Fitting a nanobody to an eL8-family protein

How does a binder grip a surface where greasy side chains, charged groups and exposed backbone lie side by side? It has to cover the greasy parts while finding partners for any polar groups it takes out of water. That is the problem posed by this site on a ribosomal protein eL8/eL30/eS12/Gadd45 domain-containing protein from Bacillota.

The target sequence is: MKLEELKNLNKVIGTKQTARALKEEKLQYVIIAKDADERVVKNTQEIANEKNVEVVYVESMQQLGSACGIQVKAATVGILK

The starting binder, a 122-residue nanobody, is: EVQLLESGGGEVQPGGSLRLSCAASGFTVSSVWMSWYRQAPGKQREWVSTIFRKGPTNYAESVKGRFTISRDNAKNTLYLQMSSLRAEDTAVYYCAKSYPNYLPFSDSEYSWGQGTLVTVKP

Modelled complex:
């Protein structure tokens, strides 16, 4: 699966929305951009680990935002069950 | 050395079923993301399905509900169960091994098998 296939998946976009969906156990896996600020994504990574949810990386926030069809960068995306 | 060997292709009537296998060596199929791709004559290679290390599965919309990806860790083998086959499913099917823990920008980052041909007769 390549980054461009994300457009066809049901998802939440954004670090707060992803963290909330993780706590509610609604996500199959989460995607985090490698160039995201660690302070921004740290809490989401910790919740994903606690919930045993797979964390998937992409190279950049710009690539992640574009793959999700938005005109802004995205640090974190959650793929819904 | 990483090796991927697809098998199980053949000719089938519309509405029929096939199970494809991908025997892997040189790595453990559960330690990476494994995918199926297909390429119809004259078309670009397209993503079919992925199984992630922790078990989640994703499918292209065109096969969702008809195809099931799975693996057998004891046999180190990836499977694609295909049902309700249609003429547009005619293609060479490839299994692919990714690097761990990231979504690639290009499919050149995968290790590929040689493919197995599935033909759905008219």
């Amino acid at each position: 699966m390549k980054l461009e296939e994300l457009k066809n998946l049901n998802k939440v976009i954004g670090t707060k929305q992803t963290a909330r969906a993780l706590k509610e156990e609604k996500l199959q896996y989460v995607i985090i951009a490698k160039d995201a600020d660690e302070r921004v994504v740290k809490n989401t990574q910790e919740i994903a680990n606690e919930k045993n949810v797979e964390v998937v990386y992409v190279e950049s926030m710009q690539q992640l935002g574009s793959a999700c069809g938005i005109q802004v960068k995205a640090a974190t995306v959650g793929i819904l069950k | 050395e990483v090796q991927l060997l697809e098998s199980g292709g053949g000719e089938v009537q519309p509405g029929g079923s096939l199970r494809l296998s991908c025997a892997a060596s040189g790595f453990t199929v559960s330690s990476v993301w494994m995918s199926w791709y297909r390429q119809a004559p004259g078309k670009q290679r397209e993503w079919v399905s992925t199984i992630f290390r922790k078990g989640p599965t994703n499918y292209a919309e065109s096969v969702k509900g008809r195809f099931t990806i799975s693996r057998d860790n004891a046999k180190n083998t990836l499977y694609l169960q295909m049902s309700s086959l249609r003429a547009e499913d005619t293609a060479v099917y490839y299994c692919a091994k990714s690097y761990p823990n990231y979504l690639p920008f290009s499919d050149s980052e995968y290790s590929w098998g040689q493919g197995t041909l599935v033909t759905v007769k008219p």

Nothing here is measured: every structure and outcome is a model's prediction. Residues are numbered sequentially along each chain, without an antibody scheme. Each variant is built on and compared with the current lead, initially the starting design.

What are F52→K and S106→W together likely to do to binding? In the binder's CDR2 loop, F52 rests against target M1, Y29, E54 and V56, while S106 in CDR3 grazes target K2. They likely diminish it sharply. The model finds no reliable pose. Putting a charge on a largely hydrophobic patch is a plausible cause, but the bulky tryptophan may contribute.

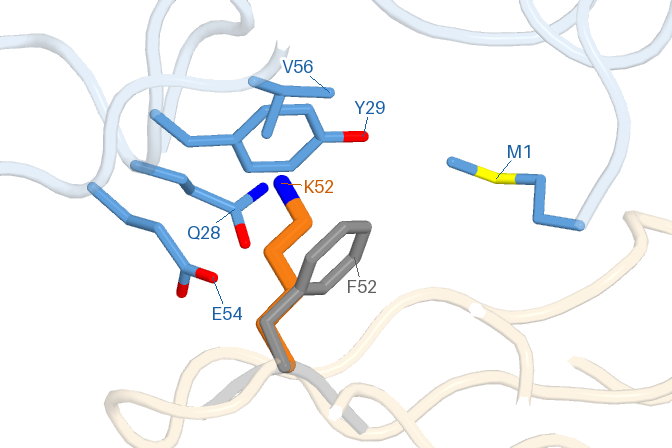
F52→K, laid onto the earlier design's pose, with the old side chain gray, the new one orange and target M1, Q28, Y29, E54 and V56 blue. Only one of the repeated predictions is pictured each time, with dashes for its possible hydrogen bonds; only those that persist from model to model count as bonds in the text.

How would P56→N change engagement, given that this CDR2 proline leans on target Q28? It is predicted to weaken it. Asparagine hydrogen-bonds to Q28, but binder F52 loses its packing on target E54 and V56. Proline's rigidity may help shape the loop.

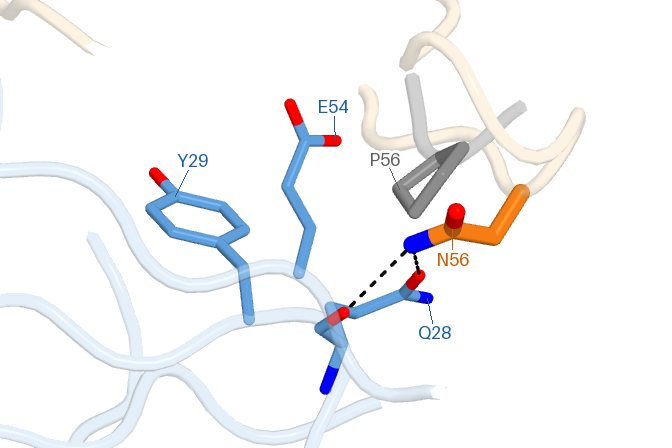
P56→N beside target Q28, Y29 and E54.

Would L103→I make the binder better? This CDR3 leucine nestles among target M1, L6, I31, V56 and V58 and pairs backbones with target Y57. Probably not; it looks about the same, so leucine stays. Isoleucine keeps the backbone pairing and much of the packing, as might be expected of a similarly sized hydrocarbon.

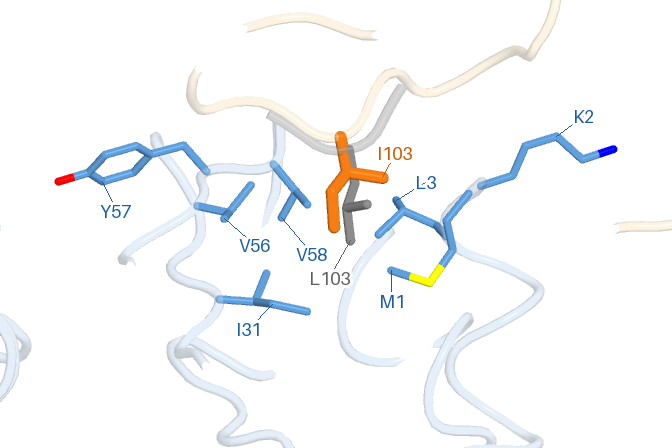
L103→I among target M1, K2, L3, I31 and V56 through V58.

Do Y102→T and Y110→F, both in CDR3, compromise binding? Y102 lies against target Y57, and Y110 hydrogen-bonds to the backbone of target M1. They don't; predicted binding strengthens, and this variant becomes the current lead. T102 hydrogen-bonds to target K34, and F110 presses against target K2, which also gains a salt bridge to binder D107. A better fit around these lysines may explain the gain, though neither swap can be credited alone.

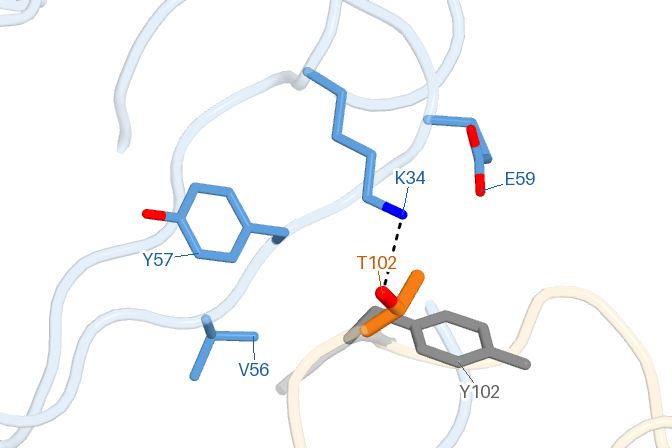
Y102→T with target K34, V56, Y57 and E59.

How would N58→R change the interaction? This CDR2 asparagine sits against target L9 and Y29, hydrogen-bonding to the latter. The model says it would weaken it greatly. Arginine reaches target M1, Q28 and the L80 backbone, but binder F52 and R53 lose contacts with target E54. The longer side chain seems to unsettle its own loop.

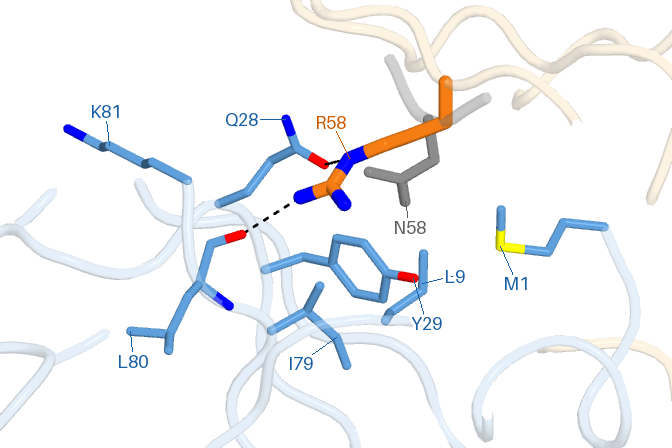
N58→R near target M1, L9, Q28, Y29 and L80.

What is S106→G likely to do, when the serine only brushes target K2? It likely diminishes binding severely, and no dependable pose emerges. So small a contact doesn't explain the loss; glycine may leave this version of CDR3 too flexible.

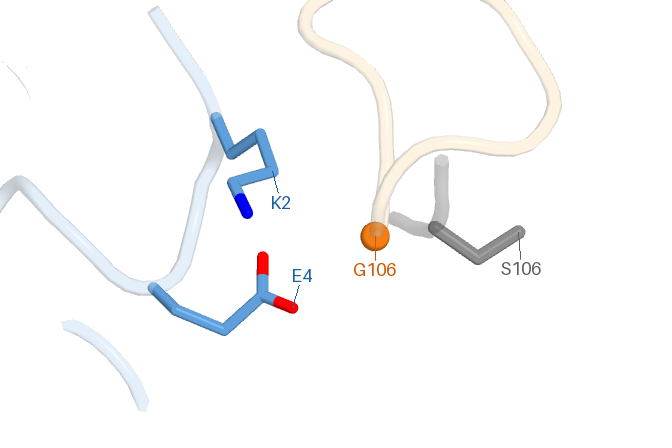
S106→G beside target K2 and E4.

How would N101→M with P104→Y change engagement? In CDR3, N101 touches target Y57 and pairs backbones with it, while P104 makes a backbone hydrogen bond with target L3. Modelled engagement weakens greatly, leaving no trustworthy pose. Either swap might distort the loop that presents those backbone groups.

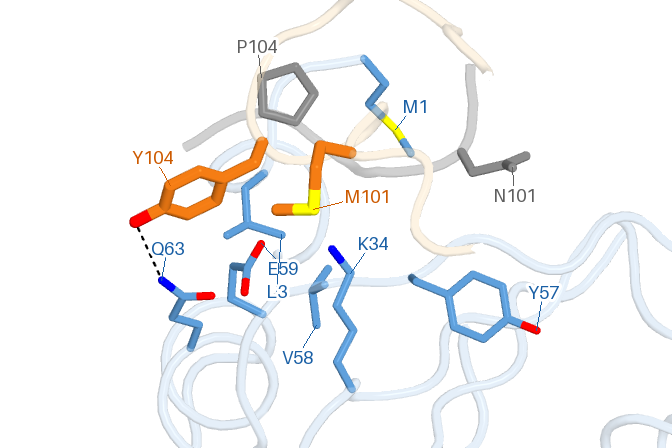
N101→M and P104→Y near target M1, L3, K34 and Y57.

Would F105→T make the binder better? This CDR3 phenylalanine only skims target K2, L3 and Q63. Probably, yes, and the swap joins the current lead. Threonine settles against target L3, suggesting that a compact side chain fits where the large ring finds little purchase.

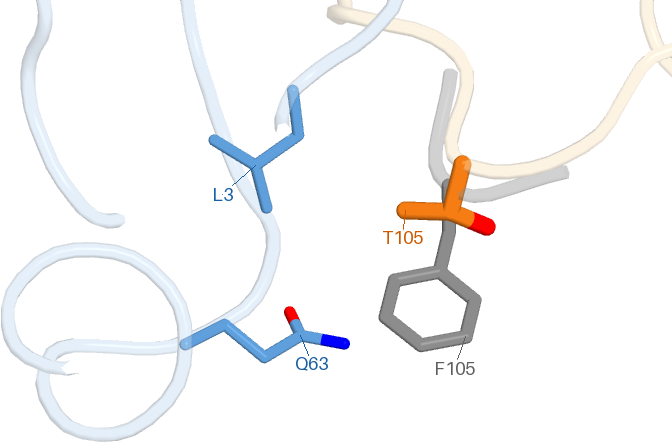
F105→T with target L3 and Q63.

Does F110→R, replacing the ring that lies on target K2, compromise binding? Yes, badly, by the model's estimate. Arginine finds no lasting contact, and binder T50 loses its hydrogen bond to the target's M1 backbone. A positive charge is probably unwelcome beside a lysine and the chain's amino terminus.

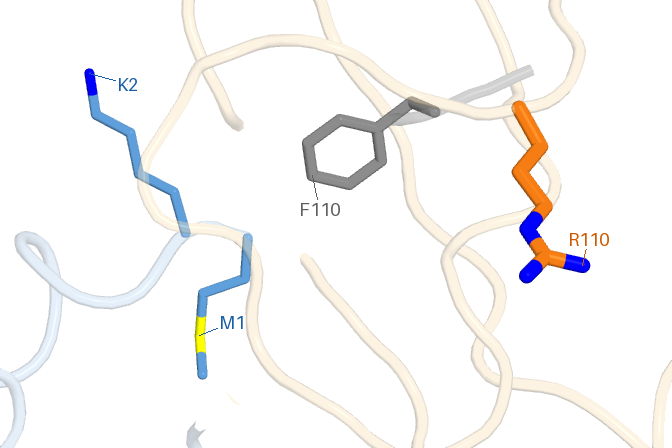
F110→R beside target M1 and K2.

How would S35→G change the interaction, given that this CDR1 serine hydrogen-bonds to the target's M1 backbone? It likely wouldn't change it much, and serine stays. Glycine makes no stable contact, so this bond appears dispensable, perhaps because binder T50 also holds that backbone.

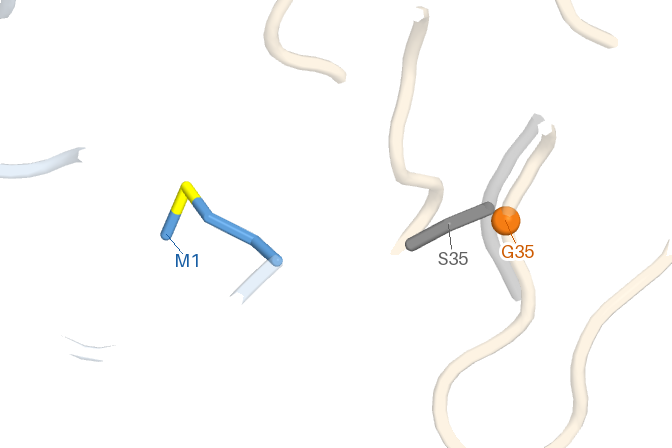
S35→G next to target M1.

What are P56→N and P104→F together likely to do? The first proline touches target Q28, and the second bonds to the backbone of target L3. They likely diminish binding steeply. N56 hydrogen-bonds to Q28 and F104 keeps the L3 bond, but binder T50 loses its hydrogen bond to target M1, and binder R53 and K54 lose their backbone bonds to target E54. The disturbance seems to spread through CDR2.

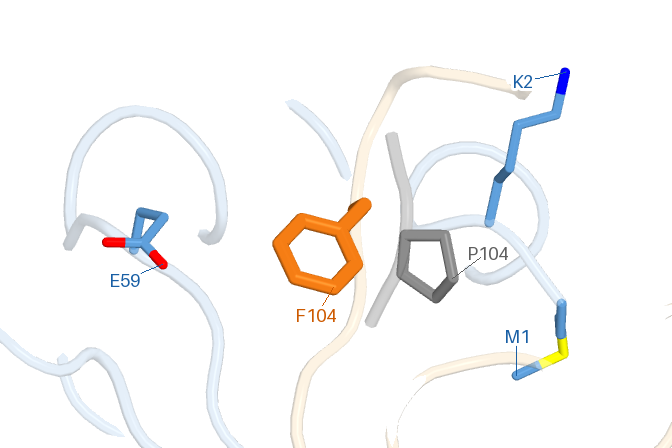
P104→F near target M1, K2 and E59.

How would P56→N alone change the current lead's engagement, again replacing the proline against target Q28? It weakens it in the model. This time asparagine hardly reaches Q28, so it does worse with or without a hydrogen bond there. The drop is milder than for the double swap, suggesting that P104→F adds harm.

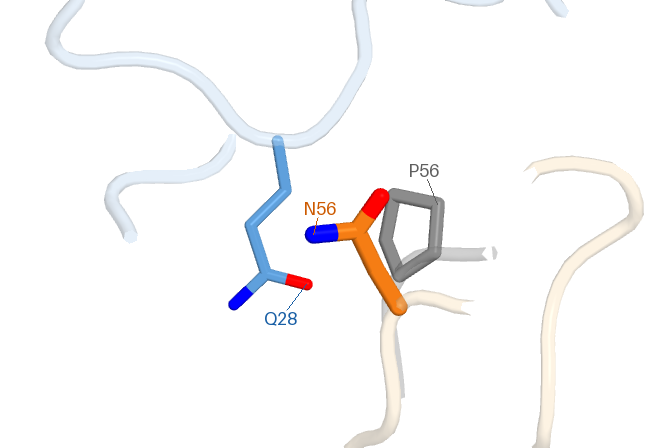
P56→N beside target Q28.

Would S106→G make the binder better now, with the serine still just grazing target K2? Probably not; it looks unchanged, and serine is kept. Glycine makes the same faint contact. Only F105→T separates this from the earlier glycine variant, so tolerance for glycine apparently depends on its neighbor.

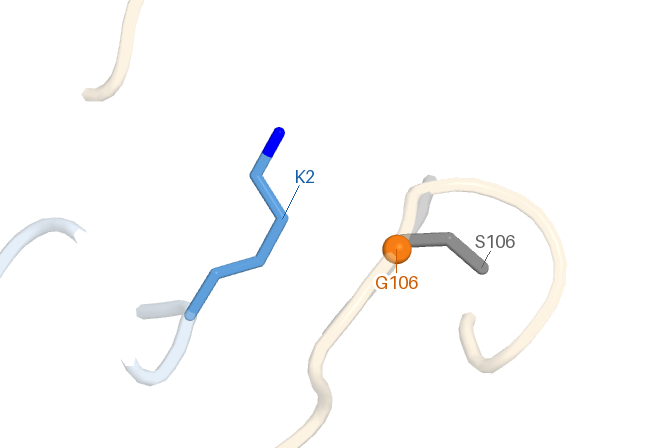
S106→G next to target K2.

Does W33→I compromise binding? This CDR1 tryptophan hydrogen-bonds to target E54 and lies against target V56. It doesn't; predicted binding strengthens greatly, and the swap enters the current lead. Isoleucine only just reaches V56, while binder P104 gains packing on target K2. These contacts don't explain so large a gain, though shedding bulk may let the surrounding loops seat better.

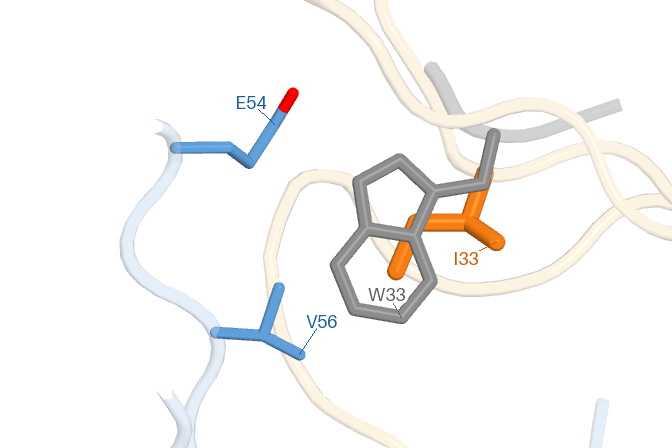
W33→I with target E54 and V56.

How would K54→L change the interaction? This CDR2 lysine hydrogen-bonds to target N52 and holds target E54 through packing and a backbone hydrogen bond. It likely wouldn't change it appreciably, so lysine remains. Leucine drops the N52 bond but keeps both E54 contacts, which suggests the charge is optional here.

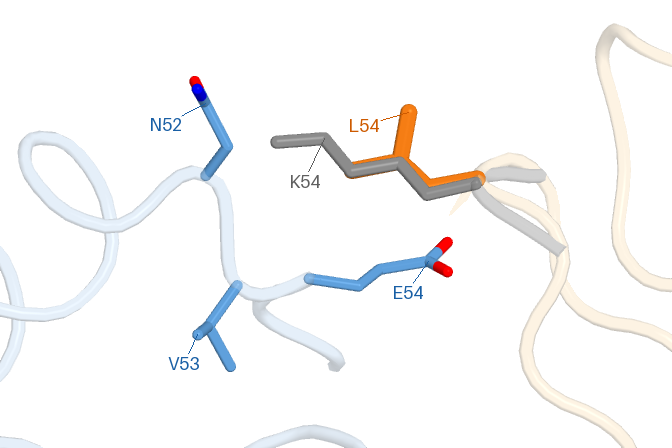
K54→L beside target N52, V53 and E54.

What is L103→Y likely to do, with the leucine now tucked among target M1, L3, L6, V56 and V58? It likely diminishes binding drastically. Tyrosine keeps the backbone pairing with target Y57 and adds a hydrogen bond to target Y29, but binder F52 comes off target M1 and binder P104 off target K2. A pocket that accepts leucine or isoleucine is probably crowded by the larger, more polar ring.

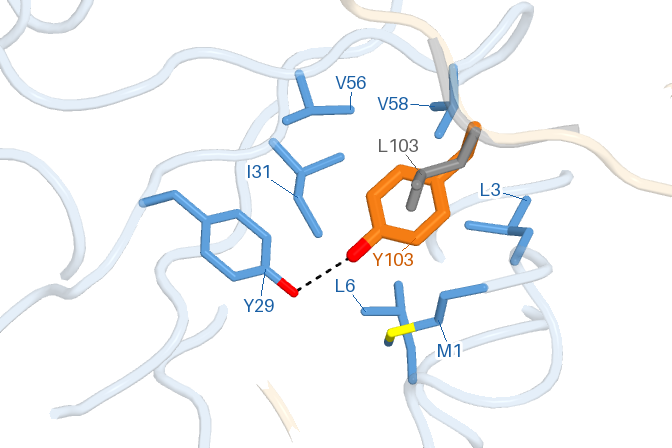
L103→Y among target M1, L3, L6, Y29, I31, V56 and V58.

The best design carries W33→I, Y102→T, F105→T and Y110→F, and is predicted to be far better than the start: EVQLLESGGGEVQPGGSLRLSCAASGFTVSSVIMSWYRQAPGKQREWVSTIFRKGPTNYAESVKGRFTISRDNAKNTLYLQMSSLRAEDTAVYYCAKSYPNTLPTSDSEFSWGQGTLVTVKP

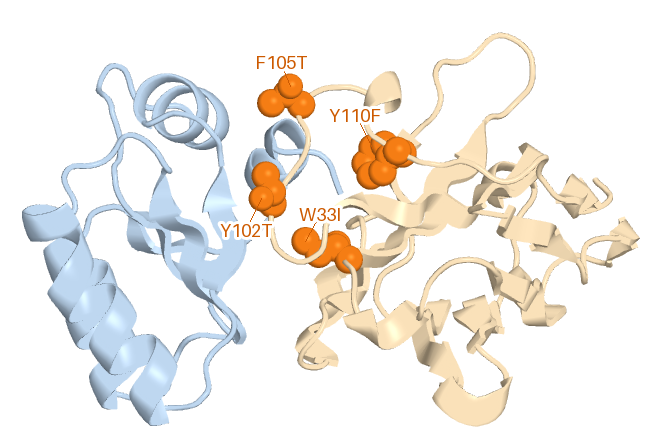
The final complex, with the target pale blue, the binder pale orange and side chains that differ from the start as orange spheres.

So what does this target want? The predictions favor a binder that wraps the target's amino terminus while pairing with the strand around target Y57. Binder N101 and L103 supply that backbone pairing, and position 103 does best with a medium aliphatic side chain. Binder W47, F52 and F110 surround target M1 with aromatic rings, S35 and T50 hydrogen-bond to its backbone, and binder D107 meets the charge of target K2. In CDR2, R53 forms a salt bridge with target E54, while a proline at binder 56 and a short polar asparagine at 58 suit target Q28 and Y29.

At binder positions 33 and 105, the predictions favor compact side chains over big aromatics. They argue against arginine at 58 or 110 and tyrosine at 103 and, on the evidence of paired swaps, against lysine at 52 or an aromatic in place of P104. On this surface, a new hydrogen bond is not expected to pay if it costs the neighboring residues their fit.